Q: A tryptophan sits among the helices of our target, Group-specific protein from Bacillaceae, on a surface mixing hydrophobic and charged side chains.

The target sequence is: MLNSLPKEVKISVTRSISSAFEKYMESIQWDEQTYAIDQFLAYWRTYAEENASWFRQLDDEIKRDPRFHEELAEKINDVIEKILNEPPTEQEIRTLNELIGRLGVDDIDYTCKMEAKYHIRRLTEQETGRRSQNGKQ

The starting design, a 68-residue minibinder, is: NPILIRYLLAVVFGMDDEEEMEKYADEVVEENAEEIIESGESVAATREKMLAKMKKLKKILEEQKKNQ

A model of the two together, with the target as the first chain:
């Protein structure tokens, strides 16, 4: 069902999952105790309605088919697993360690590239705000 | 867990009738009974957990629709 769709539709599905997952995890600050699969799926549904061509183009009959749900569930699981298993690059690790050191914050526990990049963005913004608030001479 | 995601997707794509949700949960639990038992969980407890999550997801989706 999903696997028989045009290539560009399948790409749109995959992108909607990975993009929504990144935004959802950022919204909960990568807090594992807050994470809930039902919350993510609700977030992803809204994200796809607003941003993903496949959601607008695909027939409702396909979207309601249990075979489509089974294939899509495997896809969602695979995309999330790949995200969580991809390690940060050496450069990303160095950048994050330098930020931790400069800001004097406690060491950060992260396991994947996406989480590391979230912390890099977060600490970079914190560093910029700290410089502005300190009123440099 | 792909099994949990599978029946939540029914709700994502518009299943909103509680009787239909109960039938869907029964079907999925029946299809996966061996895995559930092997994991040390009861089939009845798993079914109730699934239904609770489906109903919660329905409420989340309704709230999002209201805020749009």
């Amino acid at each position: 069902m999903l696997n028989s769709l045009p290539k560009e539709v399948k790409i749109s599905v995959t992108r909607s999952i990975s993009s929504a997952f990144e935004k959802y995890m950022e919204s909960i600050q990568w807090d594992e105790q807050t994470y809930a699969i039902d919350q993510f799926l609700a977030y992803w549904r809204t994200y796809a309605e607003e941003n993903a061509s496949w959601f607008r183009q695909l027939d409702d009959e396909i979207k309601r088919d249990p075979r489509f749900h089974e294939e899509l569930a495997e896809k969602i699981n695979d995309v999330i697993e790949k995200i969580l298993n991809e390690p940060p690059t050496e450069q990303e690790i160095r950048t994050l360690n330098e930020l931790i050191g400069r800001l004097g914050v406690d060491d950060i526990d992260y396991t994947c590239k996406m989480e590391a990049k979230y912390h890099i963005r977060r600490l970079t913004e914190q560093e910029t705000g700290r410089r502005s608030q300190n009123g440099k001479q | 867990n792909p099994i949990l995601i599978r029946y939540l997707l029914a709700v994502v794509f518009g299943m909103d009738d509680e009787e239909e949700m109960e039938k869907y949960a029964d079907e999925v639990v029946e299809e996966n009974a061996e895995e559930i038992i092997e994991s040390g969980e009861s089939v009845a407890a798993t079914r109730e957990k699934m239904l609770a999550k489906m109903k919660k997801l329905k409420k989340i989706l309704e709230e999002q629709k209201k805020n749009q």

What kind of evidence do we have about this pair?

A: Every structure and outcome here is a computed prediction, with no experiment behind it. Each variant carries replacements in the binder and is compared with the current lead, initially the starting design.

Q: Binder Pro2 touches the target's Asn77, and Leu57, in the third helix, lies against its Asp38 and Ala42. What does P2S+L57P do?

A: It ranks far lower, and no reliable complex emerges. Proline probably disrupts the third helix, though the serine may share the blame.

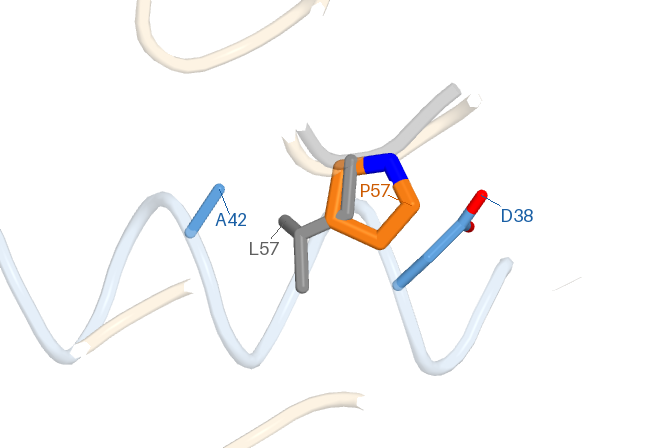
L57P near the target's Asp38 and Ala42, with the old side chain gray, the new one orange and target residues blue, as in all close-ups. Only one of the repeated predictions is pictured each time, with dashes for its possible hydrogen bonds; only those that persist from model to model count as bonds in the text.

Q: What about L57Y alone, at that same contact with Asp38 and Ala42?

A: This also ranks far lower, with no dependable placement of the binder. A rigid aromatic ring may be too bulky for the space between the helices.

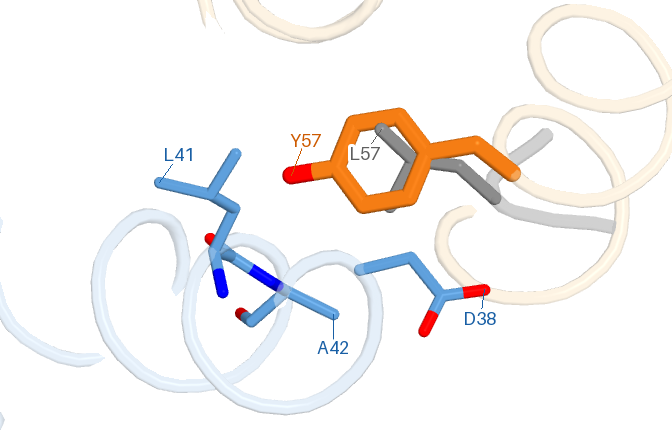
L57Y with the target's Asp38, Leu41 and Ala42.

Q: Val12, in the binder's first helix, rests against the target's Arg45 and hydrogen-bonds to it through the backbone. How does V12P fare?

A: It ranks lower. Both interactions survive, so the contacts offer little explanation; proline may strain the end of the helix.

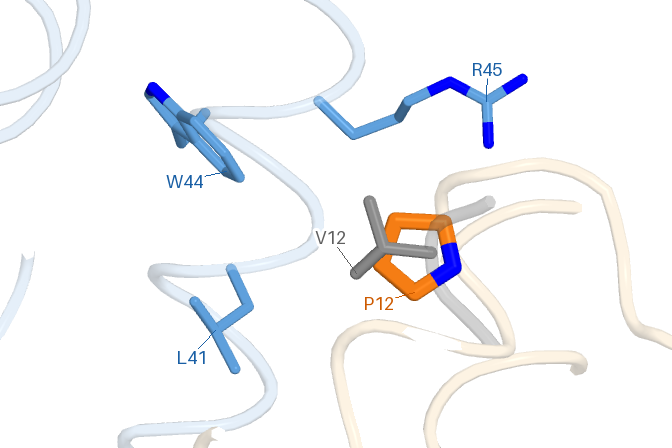
V12P with the target's Leu41, Trp44 and Arg45.

Q: Binder Asn1 grazes the target's Asn77, while Phe13 nestles among its Trp54, Phe55, Lys63, Phe68, His69 and Leu72. And N1D+F13V?

A: The pair ranks lower. Asp1 makes no lasting contact, and Val13 keeps only Lys63. Removing a ring from this largely aromatic pocket is the likely cost, although two things change at once.

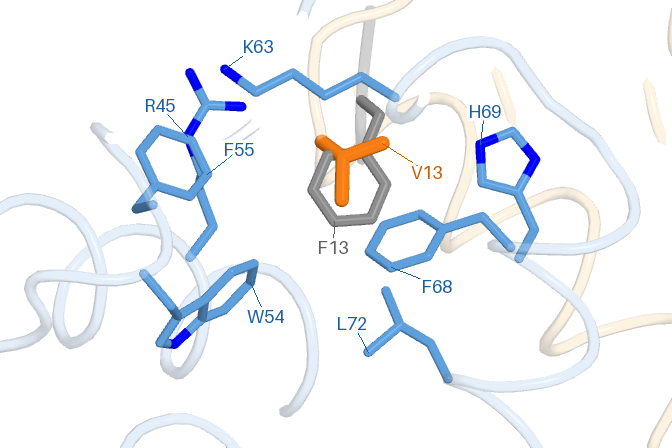
F13V with target residues including Trp54, Phe55, Lys63 and Phe68.

Q: Binder Leu9 lies among the target's Trp44, His69, Leu72, Ala73 and Ile76, and Val12 meets its Arg45. What comes of L9A+V12H?

A: The variant ranks far lower and yields no trustworthy pose. Alanine could leave a hydrophobic cavity and histidine could crowd its neighbours, but the effects cannot be separated.

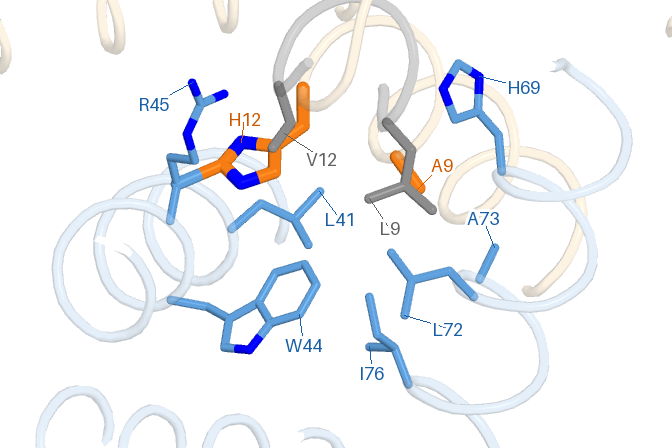
L9A+V12H with target residues including Trp44, Arg45 and Leu72.

Q: Gln68, at the binder's tip, only brushes the target's Glu49. Where does Q68R land?

A: Roughly level, so the current lead stays. The arginine finds no persistent partner, presumably because this end lies at the fringe of the interface.

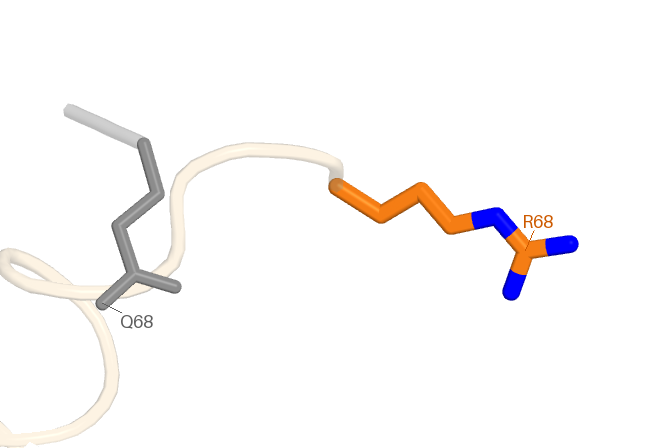
Q68R, with the old binder laid onto the new pose and no target residue close enough to draw.

Q: Back to binder Leu9, in the hollow by the target's Trp44, Leu72 and Ile76. What does L9Y give?

A: A design that ranks lower. Tyrosine keeps leucine's partners and adds the target's Leu41, but binder Pro2 loses Asn77, and Ile5 loses Ile37 and Ile76. The larger ring may push the start of the helix away.

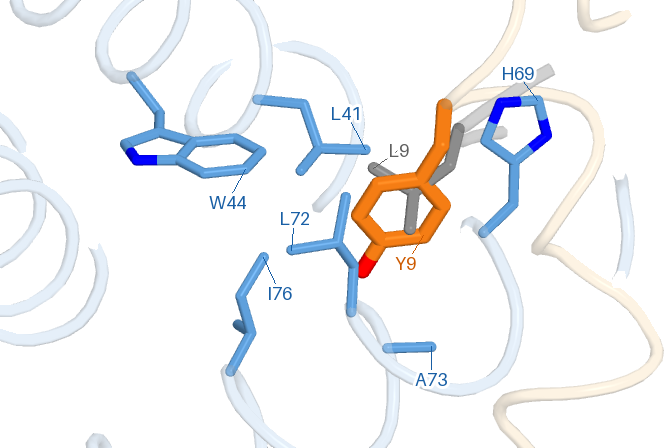
L9Y with target residues including Leu41, Trp44, Leu72 and Ile76.

Q: Met15, in the loop after the binder's first helix, has no regular partner on the target. How about M15I?

A: It ranks far higher and becomes the current lead. Ile15 lies against the target's Arg64, which also gains a salt bridge from binder Glu20, while binder Tyr24 meets the target's His69. The branched, less flexible side chain may settle the loop and bring the second helix into play.

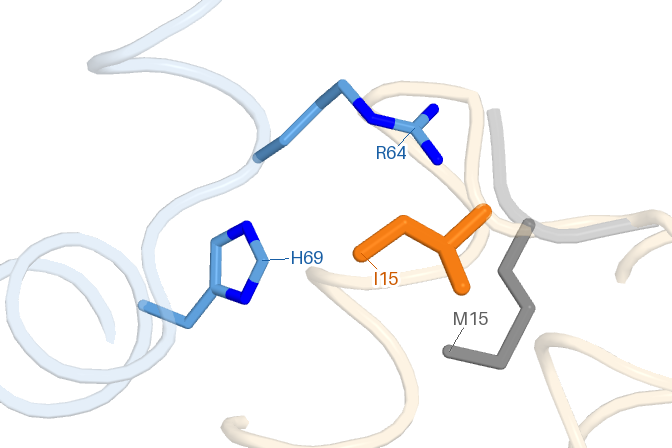
M15I with the target's Arg64 and His69.

Q: The binder's own Gln64 touches the target's Ala42 and hydrogen-bonds to its Thr46. What happens with Q64E?

A: The ranking hardly moves, and the replacement is not kept. Glutamate preserves both interactions, as might be expected of a similarly shaped hydrogen-bond acceptor.

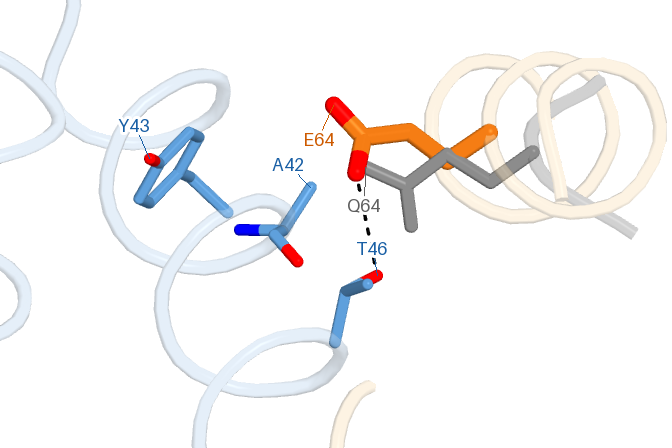
Q64E with the target's Ala42, Tyr43 and Thr46.

Q: In the current lead, Phe13 contacts the target's Trp54, Phe55, Lys63, Phe68 and Leu72. What does F13V do by itself?

A: It ranks far lower. Valine only skims the pocket walls, and binder Ile15 loses the target's Arg64. With the replacement isolated, it appears that this pocket needs more reach and bulk than valine offers.

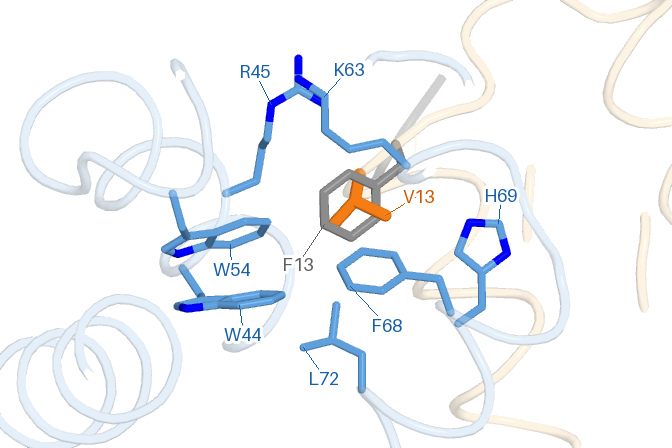
F13V with target residues including Trp44, Trp54, Phe68 and Leu72.

Q: Binder Ile5 spans the target's Ile37, Ala73, Ile76 and Asn77, while Ala10 just reaches its His69. And I5A+A10L?

A: Together they rank far lower. Leu10 now rests on His69, but Ala5 falls out of contact and binder Leu9 loses the target's Trp44. Lost hydrophobic contact at position 5 is a plausible cause, though neither replacement appears alone.

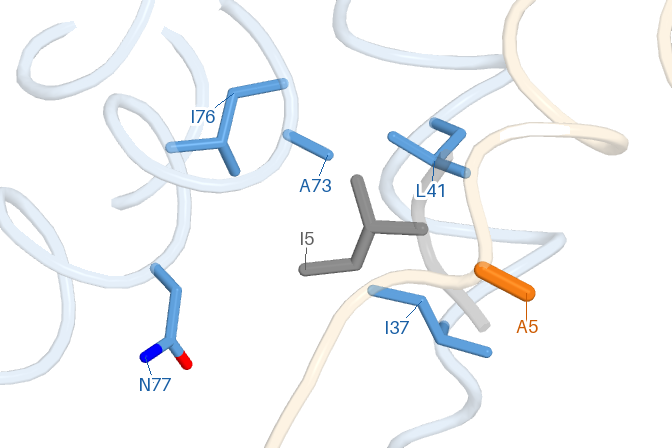
I5A with target residues including Ile37, Ala73, Ile76 and Asn77.

Q: A10S+E20Q alters that light contact with the target's His69 and the second-helix glutamate paired with its Arg64. What is the result?

A: It ranks far lower. Ser10 still only grazes His69, neutral Gln20 leaves Arg64, and binder Tyr24 loses His69. The missing charge may loosen the second helix, but serine, which favors helices less than alanine, could also contribute.

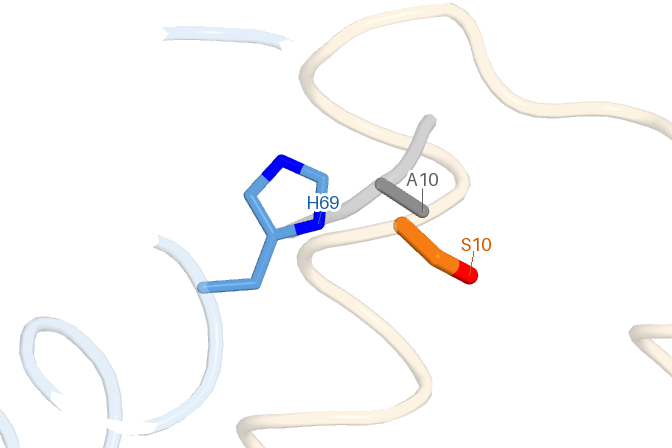
A10S with the target's His69.

Q: Binder Tyr24 touches the target's Pro66 and hydrogen-bonds to its His69, and Lys56 forms a salt bridge with its Asp38. How does Y24W+K56R compare?

A: It ranks about the same, leaving the current lead in place. Trp24 makes no sustained contact, and the bridge from binder Glu20 to the target's Arg64 disappears. However, Arg56 still pairs with Asp38 and binder Lys53 joins in, which may offset those losses.

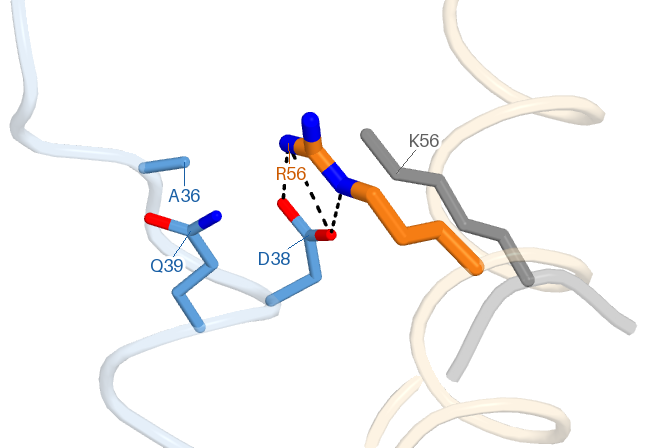
K56R with the target's Ala36, Asp38 and Gln39.

Q: Leu61, in the binder's third helix, sits against the target's Ala42 and Arg45. What about L61E?

A: That ranks lower. Glutamate forms a salt bridge with Arg45 but gives up Ala42, and binder Gln64 loses its hydrogen bond to the target's Thr46. The charge pair apparently does not repay the loss of leucine's nonpolar fit.

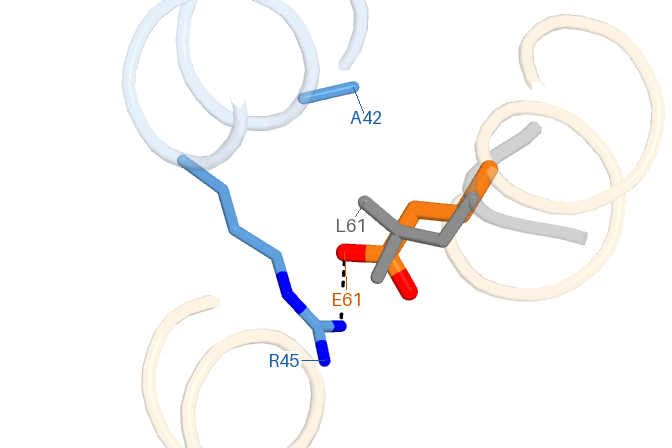
L61E with the target's Ala42 and Arg45.

Q: Y24F removes just the hydroxyl from the tyrosine that meets the target's Pro66 and His69. How does it do?

A: It ranks far lower. Phe24 no longer stays on the target, while binder Phe13 loses Phe68 and Ile15 loses Arg64. The hydrogen bond to His69 probably helps seat this region, though the tryptophan variant holds level without it, perhaps helped by its second replacement.

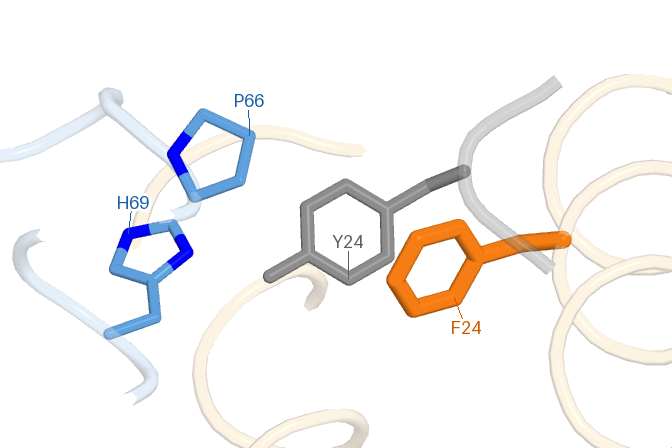
Y24F with the target's Pro66 and His69.

Q: Gly14, in the binder's loop, comes only lightly against the target's Arg64. What follows from G14T?

A: The design ranks far lower. Threonine itself contacts Arg64, but binder Ile15 and Glu20 both lose it, and Phe13 loses the target's Phe68. Glycine may allow a backbone turn that a branched residue cannot easily adopt.

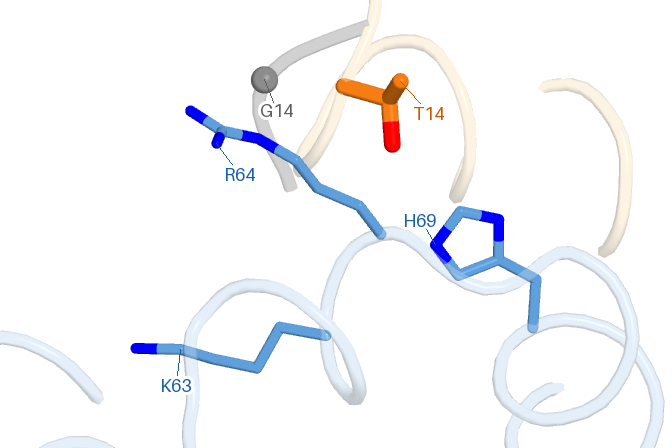
G14T with the target's Lys63, Arg64 and His69.

Q: Binder Arg6 lies along the target's His69 and Glu70, and Ile15 against its Arg64. Where does R6K+I15Q come out?

A: It ranks lower. Lys6 retains arginine's partners, whereas Gln15 and binder Glu20 both lack contact with Arg64. Position 15 is the likelier cause, since flexible methionine also fails to engage there, but lysine is not ruled out.

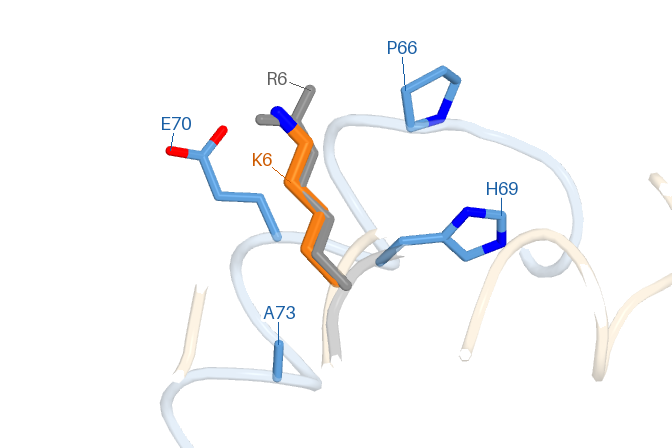
R6K with the target's Pro66, His69, Glu70 and Ala73.

Q: Y24Q+L61K replaces the tyrosine at the target's Pro66 and His69 and the leucine at its Ala42 and Arg45. What do the predictions say?

A: This combination ranks far lower. Gln24 is out of contact, Lys61 scarcely reaches Arg45, and binder Ile15 and Glu20 lose the target's Arg64. Lysine may be repelled by Arg45, but other single replacements hurt at both positions, so either could be responsible.

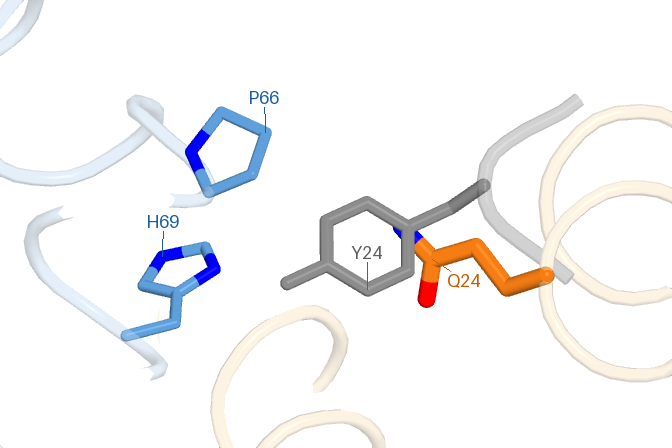
Y24Q with the target's Pro66 and His69.

Q: Binder Pro2 touches the target's Asn77, and Leu57 its Asp38 and Ala42. What does P2L+L57M do?

A: It ranks higher and becomes the current lead. Leu2 adds the target's Ala73 and Glu74, and Met57 adds its Leu41. Leucine may extend the first helix's footprint, while methionine can probably bend into a space that tyrosine does not fit. Neither can be credited alone.

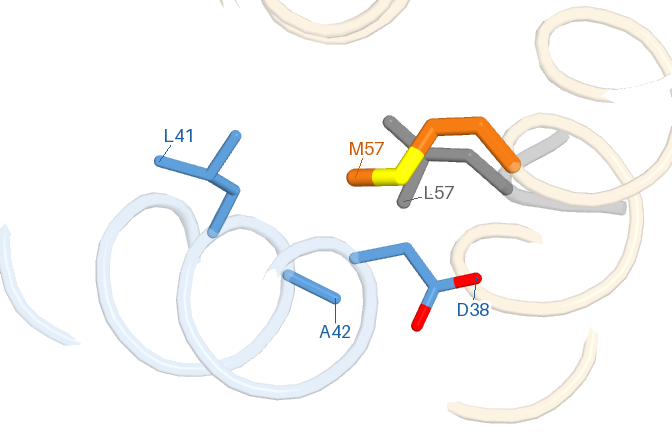
L57M with the target's Asp38, Leu41 and Ala42.

Q: Which design is best overall?

A: The one carrying P2L+M15I+L57M, which ranks far higher than the start and has a confidently predicted interface.

Its sequence is: NLILIRYLLAVVFGIDDEEEMEKYADEVVEENAEEIIESGESVAATREKMLAKMKKMKKILEEQKKNQ

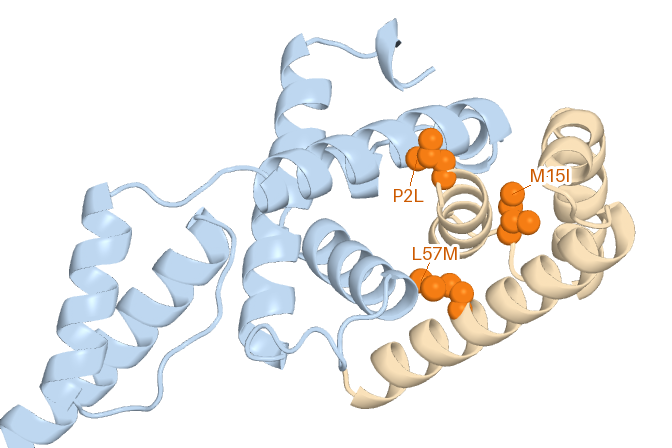
The whole final complex, with the target pale blue, the binder pale orange and side chains that differ from the start as orange spheres.

Q: What does this target want from a binder?

A: The predictions favor a first helix with well-fitted hydrophobic side chains: Phe13 in the pocket by the target's Phe55 and Phe68, Leu9 by its Trp44 and Leu72, and probably Ile5 by its Ile37 and Ala73. Val12 meets the target's Arg45, and Leu2 may extend the contact around its Asn77.

Beyond that helix, they favor Gly14 followed by Ile15 against the target's Arg64, the clearest single gain. Tyr24 suits the target's His69, and an acidic residue at 20 probably suits its Arg64.

In the third helix, they favor methionine or leucine at 57 and leucine at 61, near the target's Ala42. A positive side chain at 56 pairs with its Asp38, and either glutamine or glutamate at 64 serves its Thr46.

They disfavor proline within the contacting helices at 12 and probably 57, tyrosine at 9 or 57, valine at 13, threonine at 14, phenylalanine at 24 and charge at 61. A new contact or salt bridge is a poor trade when it dislodges the contacts around it.